The target is an HTH cro/C1-type domain-containing protein from Alphaproteobacteria.

Target sequence: MLPVQCRMARVALNLGVRDLAVAAKVSTQTISRFERGDELKPSTIAAIRTALESAGVELIPENGGGPGVRLKKP

Starting antibody Fv, numbered sequentially along each chain: VH: EVQLQQSGPELVKPGASVKMSCKASGYTFTYYDMHWVKQKPGQGLEWIGYINPYNGNTKYNEKFKGKATLTSDKSSSTAYMELSSLTSEDSAVYYCARGRLPQYWGQGTLVTVSA VL: DIVMTQSPATLSVTPGDRVSLSCRASQSLELRFHWYRQKSHESPRLLIKYALLLESGIPSRFSGSGSGSDFTLSINSVEPEDVGVYYCQNRFSWPLTFGSGTKLEIK

In silico complex, binder last:
């Protein structure tokens, strides 16, 4: 998961940085650091990704196009 | 400001049909699905279905297939629901609602089916 | 269809009380679960989204917890304006389904 995908997913869900931090059980600083490109532990990135996916986001890899996100239905 | 203005109350006889409206303003009508929800007096909420105003595609709760018909008109930014073959079980308030959750709700249309 | 089971059906409290409302789903919803409140003669209003998160404009005395199939809405100090019926909602799979509601009353 790329920093830009985290920001895309958060906006698609209409979540602030603090909202995602609550859902992922990390600090708001952790989300801010990730989104600006700082290195995080793989386990921390996985926790953020799991929160986003549990809320209904599909992450689209760069392969065959630019990186993106899609909202699941319902 | 997002607003969903629903048509007024309806008093109808068993066996008839009724068509109600939900006029949308404050956003691009074709960008969001419009949901419909039933609430019988003093009871909970039941999801009826949605319409996609961009292409007219619908999805119905199986319970309401054959009972409810969802349509929309892009030019007037209005969604419609028609209920057919009315019985006393159809007496309820009917809401339109927009958004992913949904978070924006109309004021409701009361339908009373009485002999 | 996913069955949403709310308890209690009615909750009578004194202003200032801490209260908790329960909702259980017949299968895991992950975080695709929301809480609504309906005041008398009003439309439902979204309170808590994704099980955990306050909707904009909702007082901080409200909170949500849980994930999967067991969810709780809490009010840490009930105010008279909190009277109404609280509904939980499945948004994990079609059809969308709601619980039967918990009515919150002031003694």
């Amino acid at each position: 998961m790329l920093p830009v995908q985290c920001r895309m997913a958060r906006v698609a869900l209409n979540l602030g940085v603090r909202d995602l931090a609550v859902a992922a059980k990390v600090s708001t600083q952790t989300i801010s650091r990730f989104e600006r490109g700082d290195e995080l532990k793989p386990s921390t990135i996985a926790a953020i990704r799991t929160a986003l996916e549990s809320a209904g986001v599909e992450l689209i890899p760069e392969n065959g196009g630019g990186p993106g996100v899609r909202l699941k239905k319902p | 400001e997002v607003q969903l203005q629903q048509s007024g109350p309806e008093l109808v006889k068993p066996g008839a049909s009724v068509k109600m409206s939900c006029k949308a303003s404050g956003y691009t009508f074709t960008y969001y699905d419009m949901h419909w929800v039933k609430q019988k007096p003093g009871q909970g909420l039941e999801w009826i279905g949605y319409i996609n105003p961009y292409n007219g595609n619908t999805k119905y709760n199986e319970k309401f297939k054959g009972k409810a018909t969802l349509t929309s008109d892009k030019s007037s930014s209005t969604a419609y629901m028609e209920l057919s073959s009315l019985t006393s079980e159809d007496s309820a308030v009917y809401y339109c609602a927009r958004g992913r959750l949904p978070q924006y709700w109309g004021q409701g249309t009361l339908v009373t089916v009485s002999a | 269809d996913i069955v949403m089971t709310q308890s209690p059906a009615t909750l009578s409290v004194t202003p200032g009380d801490r209260v908790s409302l329960s909702c259980r789903a017949s299968q895991s919803l992950e975080l695709r679960f929301h809480w609504y409140r309906q005041k008398s003669h009003e439309s439902p209003r979204l309170l808590i989204k994704y099980a955990l998160l306050l909707e904009s404009g909702i007082p901080s005395r409200f909170s949500g917890s849980g994930s999967g199939s067991d969810f709780t809405l809490s009010i840490n100090s009930v105010e008279p304006e909190d009277v109404g019926v609280y509904y939980c909602q499945n948004r994990f799979s079609w059809p969308l389904t709601f619980g039967s509601g918990t009515k919150l009353e002031i003694k």

Every structure and binding outcome here is a prediction from modeling, with nothing measured.

## Variant 1

Light-chain Leu53, in CDR-L2, rests against target Leu15, Asp19 and Val22, while light-chain Ser93, in CDR-L3, grazes target Pro74. The predicted verdict on Leu53 to Ile with Ser93 to Ala is improved binding, and this becomes the baseline. Both keep the same partners. Isoleucine's branching may suit this largely nonpolar patch, but neither mutation can be credited alone.

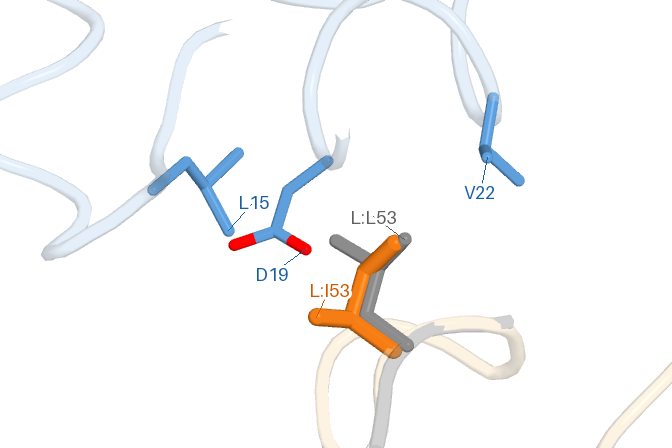
Light-chain Leu53 to Ile beside target Leu15, Asp19 and Val22, with the old side chain gray, the new one orange and target residues blue. The close-ups each come from a single predicted structure, whose polar contacts are dashed; only those that persist from model to model count as bonds in the text.

## Variant 2

Heavy-chain Tyr50 to Trp changes a CDR-H2 residue that brushes target Lys73. Light-chain Tyr50 to Leu replaces a CDR-L2 ring lying against target Leu13, Leu15 and Ala55. Predicted binding worsens, so the baseline stays. Trp50 makes no lasting contact and Leu50 misses Leu13, so either lost contact could contribute.

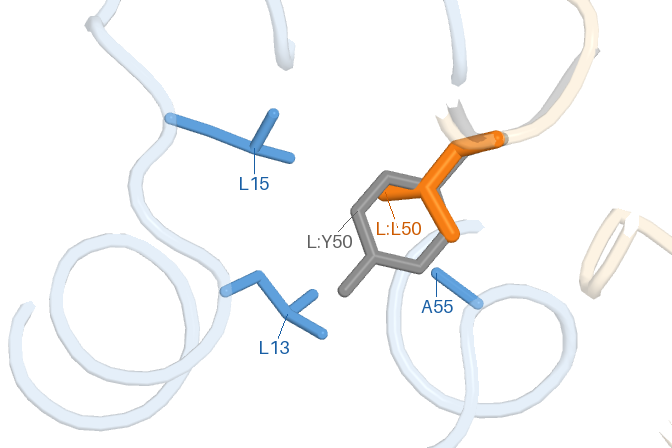
Light-chain Tyr50 to Leu, with target Leu13, Leu15 and Ala55.

## Variant 3

Heavy-chain Tyr50, at the edge of target Lys73, goes to Asp, and light-chain Ile53, against target Leu15, Asp19 and Val22, goes to Gly. In simulations, this variant is predicted to bind about as favorably as the baseline, which is retained. Asp50 does not engage the target, and Gly53 only skims Leu15 and Asp19. New contacts may compensate: light-chain Leu31 reaches target Ala55, and light-chain Lys49 reaches Leu15.

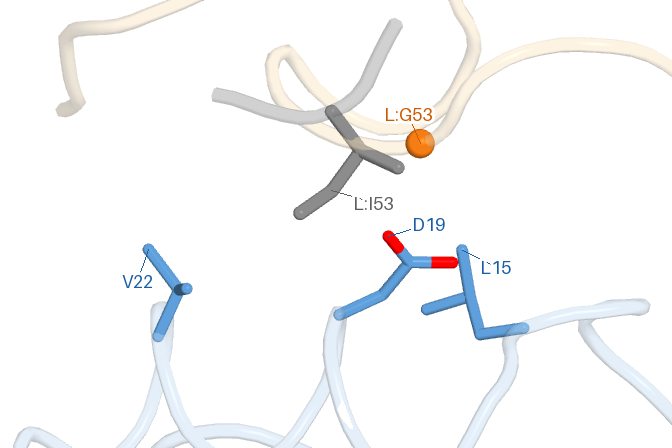
Light-chain Ile53 to Gly, with target Leu15, Asp19 and Val22.

## Variant 4

Light-chain Glu30 to Lys reverses a CDR-L1 charge beside target Ser54. It accompanies light-chain Tyr50 to Leu, at the ring covering target Leu13, Leu15 and Ala55. One would expect about equally tight binding, and the baseline stands. Lys30 still meets Ser54, and Leu50 again misses Leu13. Either lysine offsets a cost of leucine, or variant 2 suffered mainly from its tryptophan.

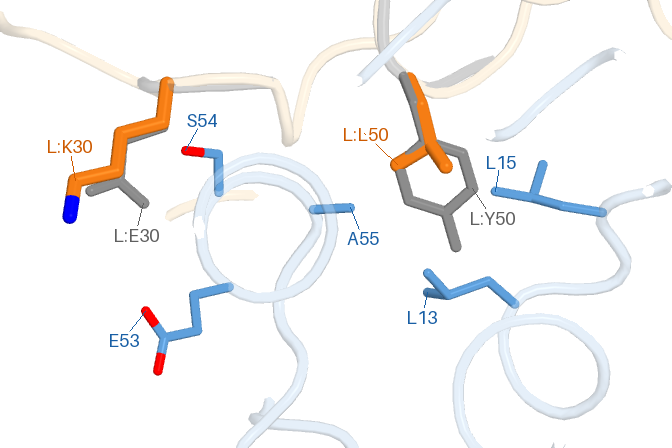
Light-chain Tyr50 to Leu and Glu30 to Lys, with target Leu13, Leu15, Glu53, Ser54 and Ala55.

## Variant 5

Heavy-chain Arg100, in CDR-H3, leans on target Leu71, and light-chain Arg91, in CDR-L3, on target Pro74. Mutating Arg100 to Asn and Arg91 to Phe lowers predicted affinity, and both are dropped. Each replacement only grazes its partner, although light-chain Trp94 gains a hydrogen bond to the Pro74 backbone. Arginine's long, flexible stem probably supplies useful reach.

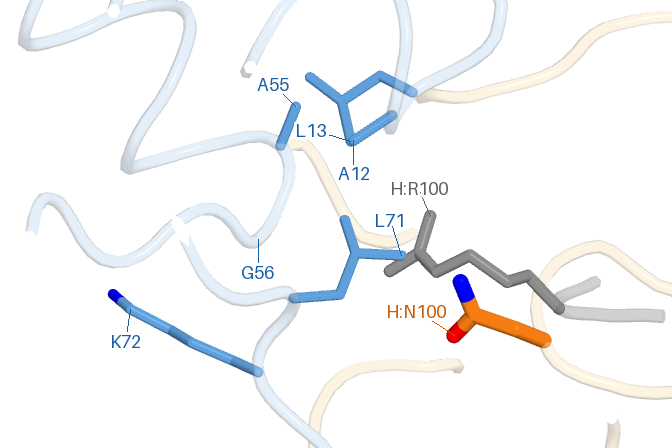
Heavy-chain Arg100 to Asn, with nearby target residues including Leu71 and Lys72.

## Variant 6

Light-chain Leu31 nestles against target Ser54, their backbones hydrogen-bonded, while light-chain Leu52 skims target Val22 and Ala23. Under Leu31 to Asp with Leu52 to Ser, predicted binding is far worse, and the baseline stays. Modeling finds no reliable placement for this variant. Putting polar groups where leucines met the target may be costly, but no contacts can confirm it.

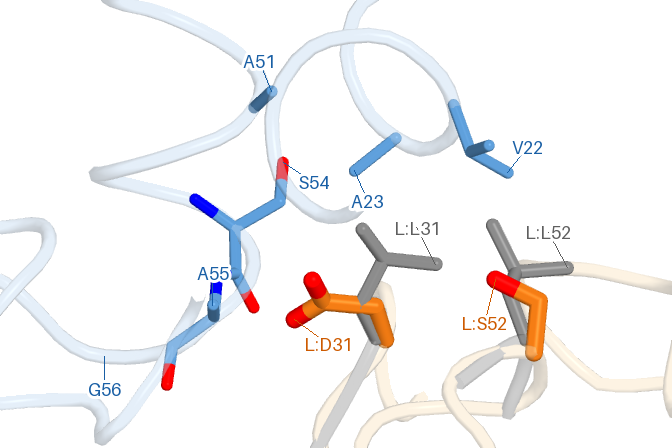
Light-chain Leu31 to Asp and Leu52 to Ser, overlaid on the baseline's pose near target Val22, Ala23 and Ser54.

## Variant 7

The same light-chain leucines, bonded to target Ser54 and bordering target Val22 and Ala23 respectively, now change differently. The computed verdict on Leu31 to Ile with Leu52 to Phe is reduced binding, so neither is kept.

Ile31 touches Ser54 and Ala55 but loses the backbone hydrogen bond. Phe52 settles on Val22 and Ala23, while light-chain Ile53 loses Val22 and light-chain Arg32 sits near the like charge of target Lys72. The added contacts apparently fail to repay these changes.

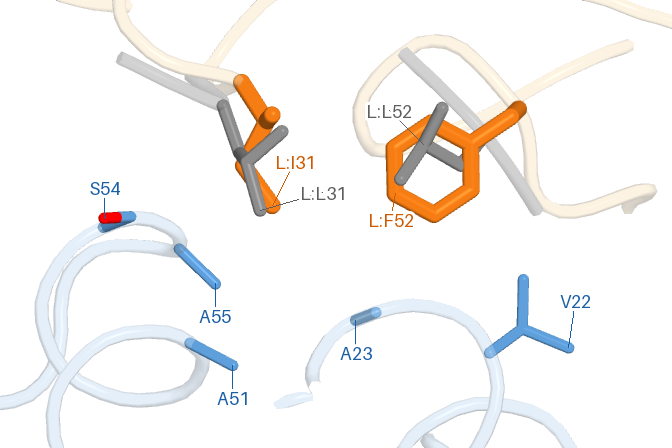
Light-chain Leu31 to Ile and Leu52 to Phe, with target Val22, Ala23, Ser54 and Ala55.

## Variant 8

Light-chain Leu52 to Tyr enlarges the residue bordering target Val22 and Ala23, while light-chain Ile53 to Val shortens the one against target Leu15, Asp19 and Val22. Modeled binding worsens, leaving the baseline in place. Tyr52 takes up Val22, which Val53 no longer reaches. Since variant 3 tolerates glycine at 53, the ring is the likelier culprit.

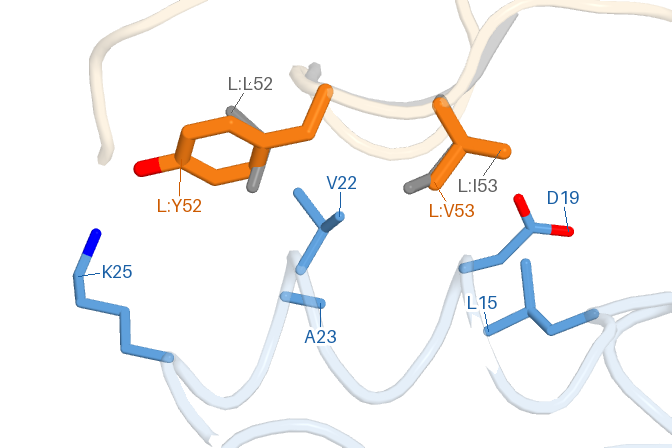
Light-chain Ile53 to Val and Leu52 to Tyr, with target Leu15, Asp19, Val22 and Ala23.

## Variant 9

Light-chain Tyr50 to His and Ile53 to Glu alter the residues that together cover target Leu13, Leu15, Asp19, Val22 and Ala55. In simulations, this variant is predicted to bind far less favorably than the baseline, and it is discarded. No trustworthy pose emerges. Plausibly, polar side chains suit this greasy patch poorly, and glutamate repels Asp19.

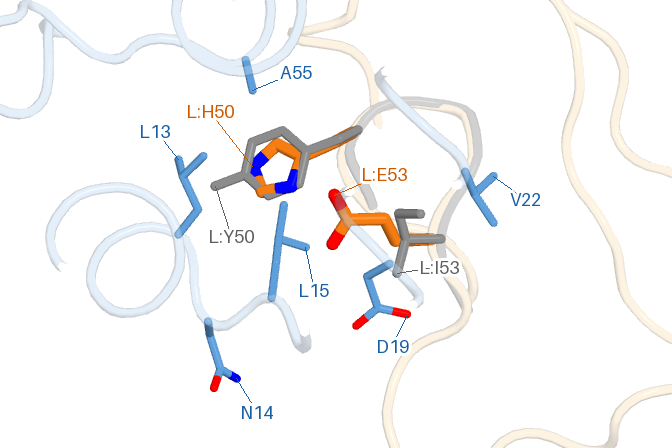
Light-chain Tyr50 to His and Ile53 to Glu, overlaid on the baseline's pose near target Leu13, Leu15, Asp19 and Val22.

## Variant 10

Light-chain Glu30 to Lys, beside target Ser54, returns with light-chain Leu54 to Pro, at a CDR-L2 position lacking persistent target contact. One would expect this variant to bind more tightly, and it becomes the baseline.

Lys30 still touches Ser54 and Pro54 stays off the target, so their contacts do not explain the gain. Lysine may suit nearby target Glu53, or proline may stiffen its loop.

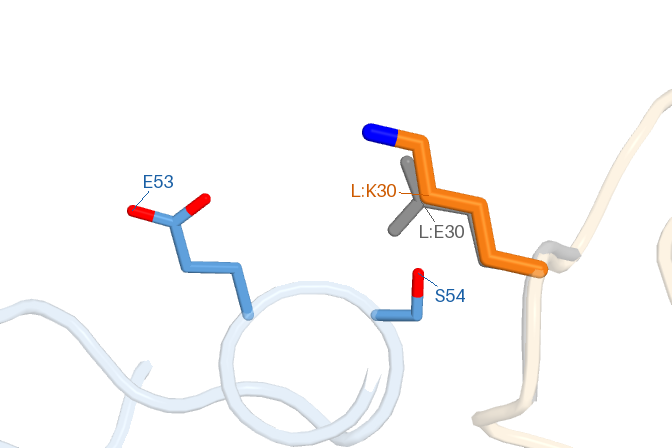
Light-chain Glu30 to Lys, with target Glu53 and Ser54.

## Variant 11

Light-chain Arg32, in CDR-L1, lies along target Ala55 and Gly56 and hydrogen-bonds to the target's Pro74 backbone. Light-chain Arg91 also touches Pro74. Mutating Arg32 to Phe and Arg91 to Lys sharply lowers predicted affinity, so both arginines remain. The modeled placement is uncertain, but phenylalanine's side chain cannot donate that hydrogen bond, which may contribute.

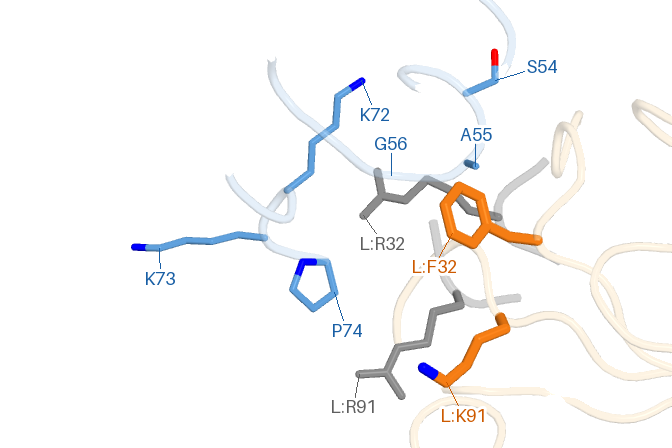
Light-chain Arg32 to Phe and Arg91 to Lys, with target Ala55, Gly56 and Pro74.

## Variant 12

Heavy-chain Tyr50 borders target Lys73, and light-chain Tyr50 covers target Leu13, Leu15 and Ala55. Under heavy-chain Tyr50 to Arg with light-chain Tyr50 to Ser, predicted binding is far worse, and the baseline holds.

Arg50 brings positive charge near Lys73, and Ser50 merely brushes Ala55. Heavy-chain Arg100 loses a hydrogen bond to the target's Lys72 backbone, though light-chain Arg91 gains one to the Pro74 backbone. Repulsion and lost nonpolar cover probably both count.

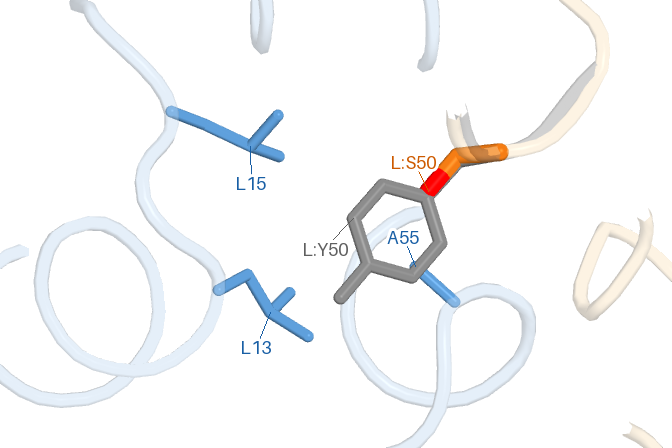
Light-chain Tyr50 to Ser, with target Leu13, Leu15 and Ala55.

## Variant 13

Heavy-chain Asp33, in CDR-H1, forms a salt bridge with target Lys73, and light-chain Phe92, in CDR-L3, skims target Pro74. The predicted verdict on Asp33 to Glu with Phe92 to Thr is reduced binding, so neither is adopted. Both contacts survive, but heavy-chain Arg100 loses its bond to the target's Lys72 backbone. The longer acid may shift this stretch of the target, though threonine could also be responsible.

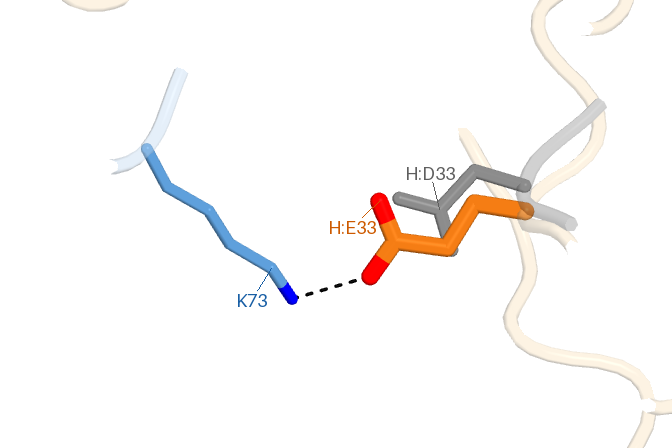
Heavy-chain Asp33 to Glu, with target Lys73.

## Variant 14

Heavy-chain Asp33 to Asn neutralizes the partner of target Lys73, and light-chain Leu31 to Tyr enlarges the residue bonded to target Ser54. Computed binding worsens greatly, and the baseline stays. Tyr31 keeps the backbone bond and adds target Ala55. Asn33 loses the salt bridge, and heavy-chain Arg100 again loses its Lys72 bond, making the missing charge the likelier cause.

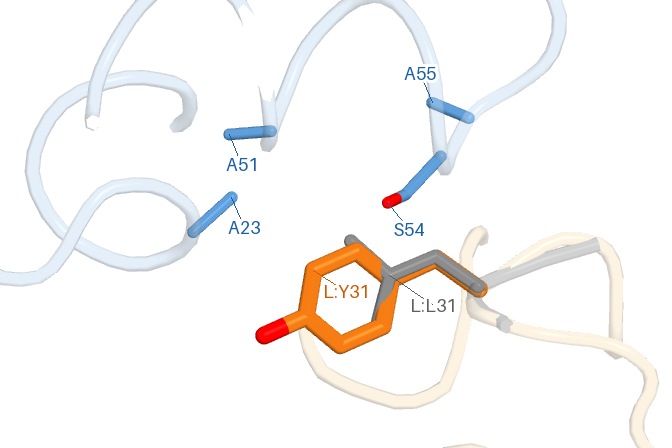
Light-chain Leu31 to Tyr, with target Ala23, Ala51, Ser54 and Ala55.

## Variant 15

Light-chain Arg32, which touches target Ala55 and Gly56 and bonds to the Pro74 backbone, goes to Glu. Light-chain Trp94, in CDR-L3 against target Pro74, goes to Gly. In simulations, this variant is predicted to bind less favorably than the baseline, and it is set aside.

Glu32 keeps Ala55 and Gly56 but loses the bond, Gly94 scarcely meets Pro74, and light-chain Leu52 leaves target Ala23. A new hydrogen bond from heavy-chain Lys59 to the Pro74 backbone apparently cannot compensate.

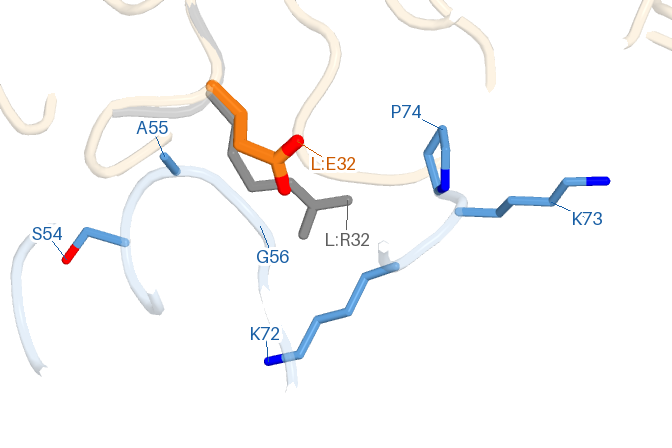
Light-chain Arg32 to Glu, with target Ala55, Gly56, Lys72 and Pro74.

## Variant 16

Heavy-chain Tyr50 to Phe removes a hydroxyl from the residue bordering target Lys73, and light-chain Leu52 to Phe enlarges the one resting on target Ala23. One would expect far weaker binding, so the baseline is kept. Phe50 still brushes Lys73, Phe52 only grazes target Val22, and light-chain Ile53 loses Val22. A ring at 52 again seems to disturb its neighbor, though these contacts hardly explain so large a drop.

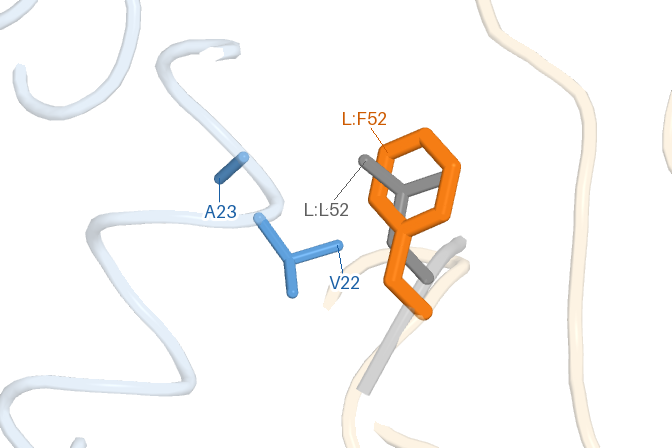
Light-chain Leu52 to Phe, with target Val22 and Ala23.

## Variant 17

Heavy-chain Asp33 pairs with target Lys73, and light-chain Ala93 lightly touches target Pro74. Mutating Asp33 to Lys and Ala93 to Pro greatly lowers predicted affinity, and both are discarded. No dependable pose is found. Charge reversal probably turns attraction into repulsion, and proline may also distort CDR-L3.

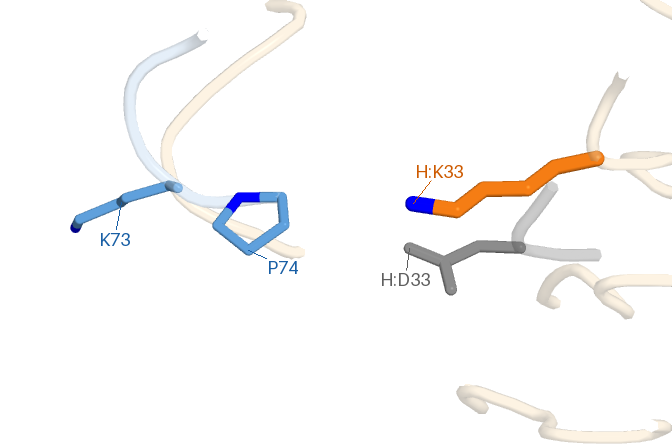
Heavy-chain Asp33 to Lys, with target Lys73 and Pro74.

## Variant 18

Heavy-chain Gly99, in CDR-H3, has no lasting target contact, while light-chain Leu96, in CDR-L3, sits against target Pro74. Under Gly99 to Leu with Leu96 to Ile, predicted binding is better, and this becomes the baseline.

Leu99 stays off the target and Ile96 keeps Pro74. Elsewhere, heavy-chain Leu101 now touches target Asn14, light-chain Lys49 gains a hydrogen bond to Asn14, and light-chain Arg32 lies against target Lys72, while light-chain Arg91 leaves Pro74. The benefit seems indirect, perhaps from repositioned loops, and cannot be assigned to one mutation.

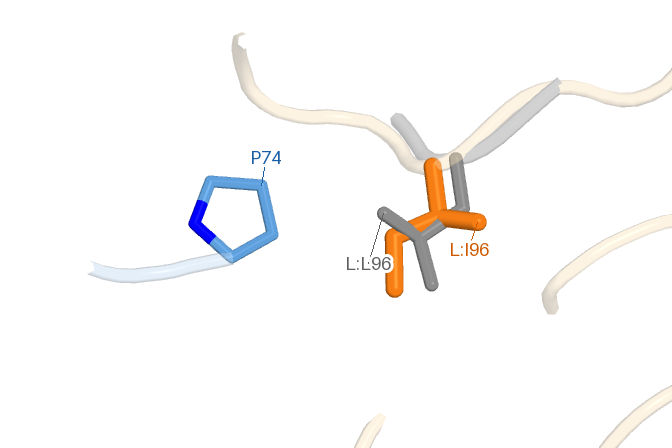
Light-chain Leu96 to Ile, with target Pro74.

## What the target wants

Variant 18 is the best overall, with a confidently modeled interface and far better predicted binding than the start. It carries heavy-chain Gly99 to Leu and light-chain Glu30 to Lys, Leu53 to Ile, Leu54 to Pro, Ser93 to Ala and Leu96 to Ile.

Its sequence: VH: EVQLQQSGPELVKPGASVKMSCKASGYTFTYYDMHWVKQKPGQGLEWIGYINPYNGNTKYNEKFKGKATLTSDKSSSTAYMELSSLTSEDSAVYYCARLRLPQYWGQGTLVTVSA VL: DIVMTQSPATLSVTPGDRVSLSCRASQSLKLRFHWYRQKSHESPRLLIKYALIPESGIPSRFSGSGSGSDFTLSINSVEPEDVGVYYCQNRFAWPITFGSGTKLEIK

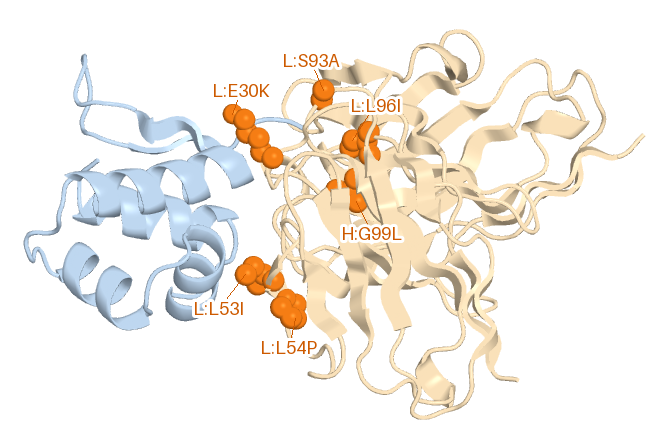
The whole final complex, with the target pale blue, the binder pale orange and side chains that differ from the start as orange spheres.

Because mutations come in pairs, individual preferences remain inferences. Around target Leu71 to Pro74, the predictions favor a short acid at heavy-chain 33 for Lys73, arginine at heavy-chain 100 for Leu71, arginine at light-chain 32 for backbone hydrogen bonds, and nonpolar light-chain Trp94 and Ile96 against Pro74.

Across target Leu13, Leu15 and Val22, they favor nonpolar cover from light-chain Tyr50 and Ile53, although leucine at 50 and glycine at 53 are each tolerated in one pairing. Light-chain Lys49 bonds to target Asn14, and light-chain Leu31 holds the backbone of target Ser54, with Lys30 alongside.

The predictions argue against removing the acid from heavy-chain 33, placing positive charge near target Lys73, replacing the light-chain arginines, or putting rings at light-chain 52. They also disfavor polar replacements at light-chain 31, 50, 52 and 53.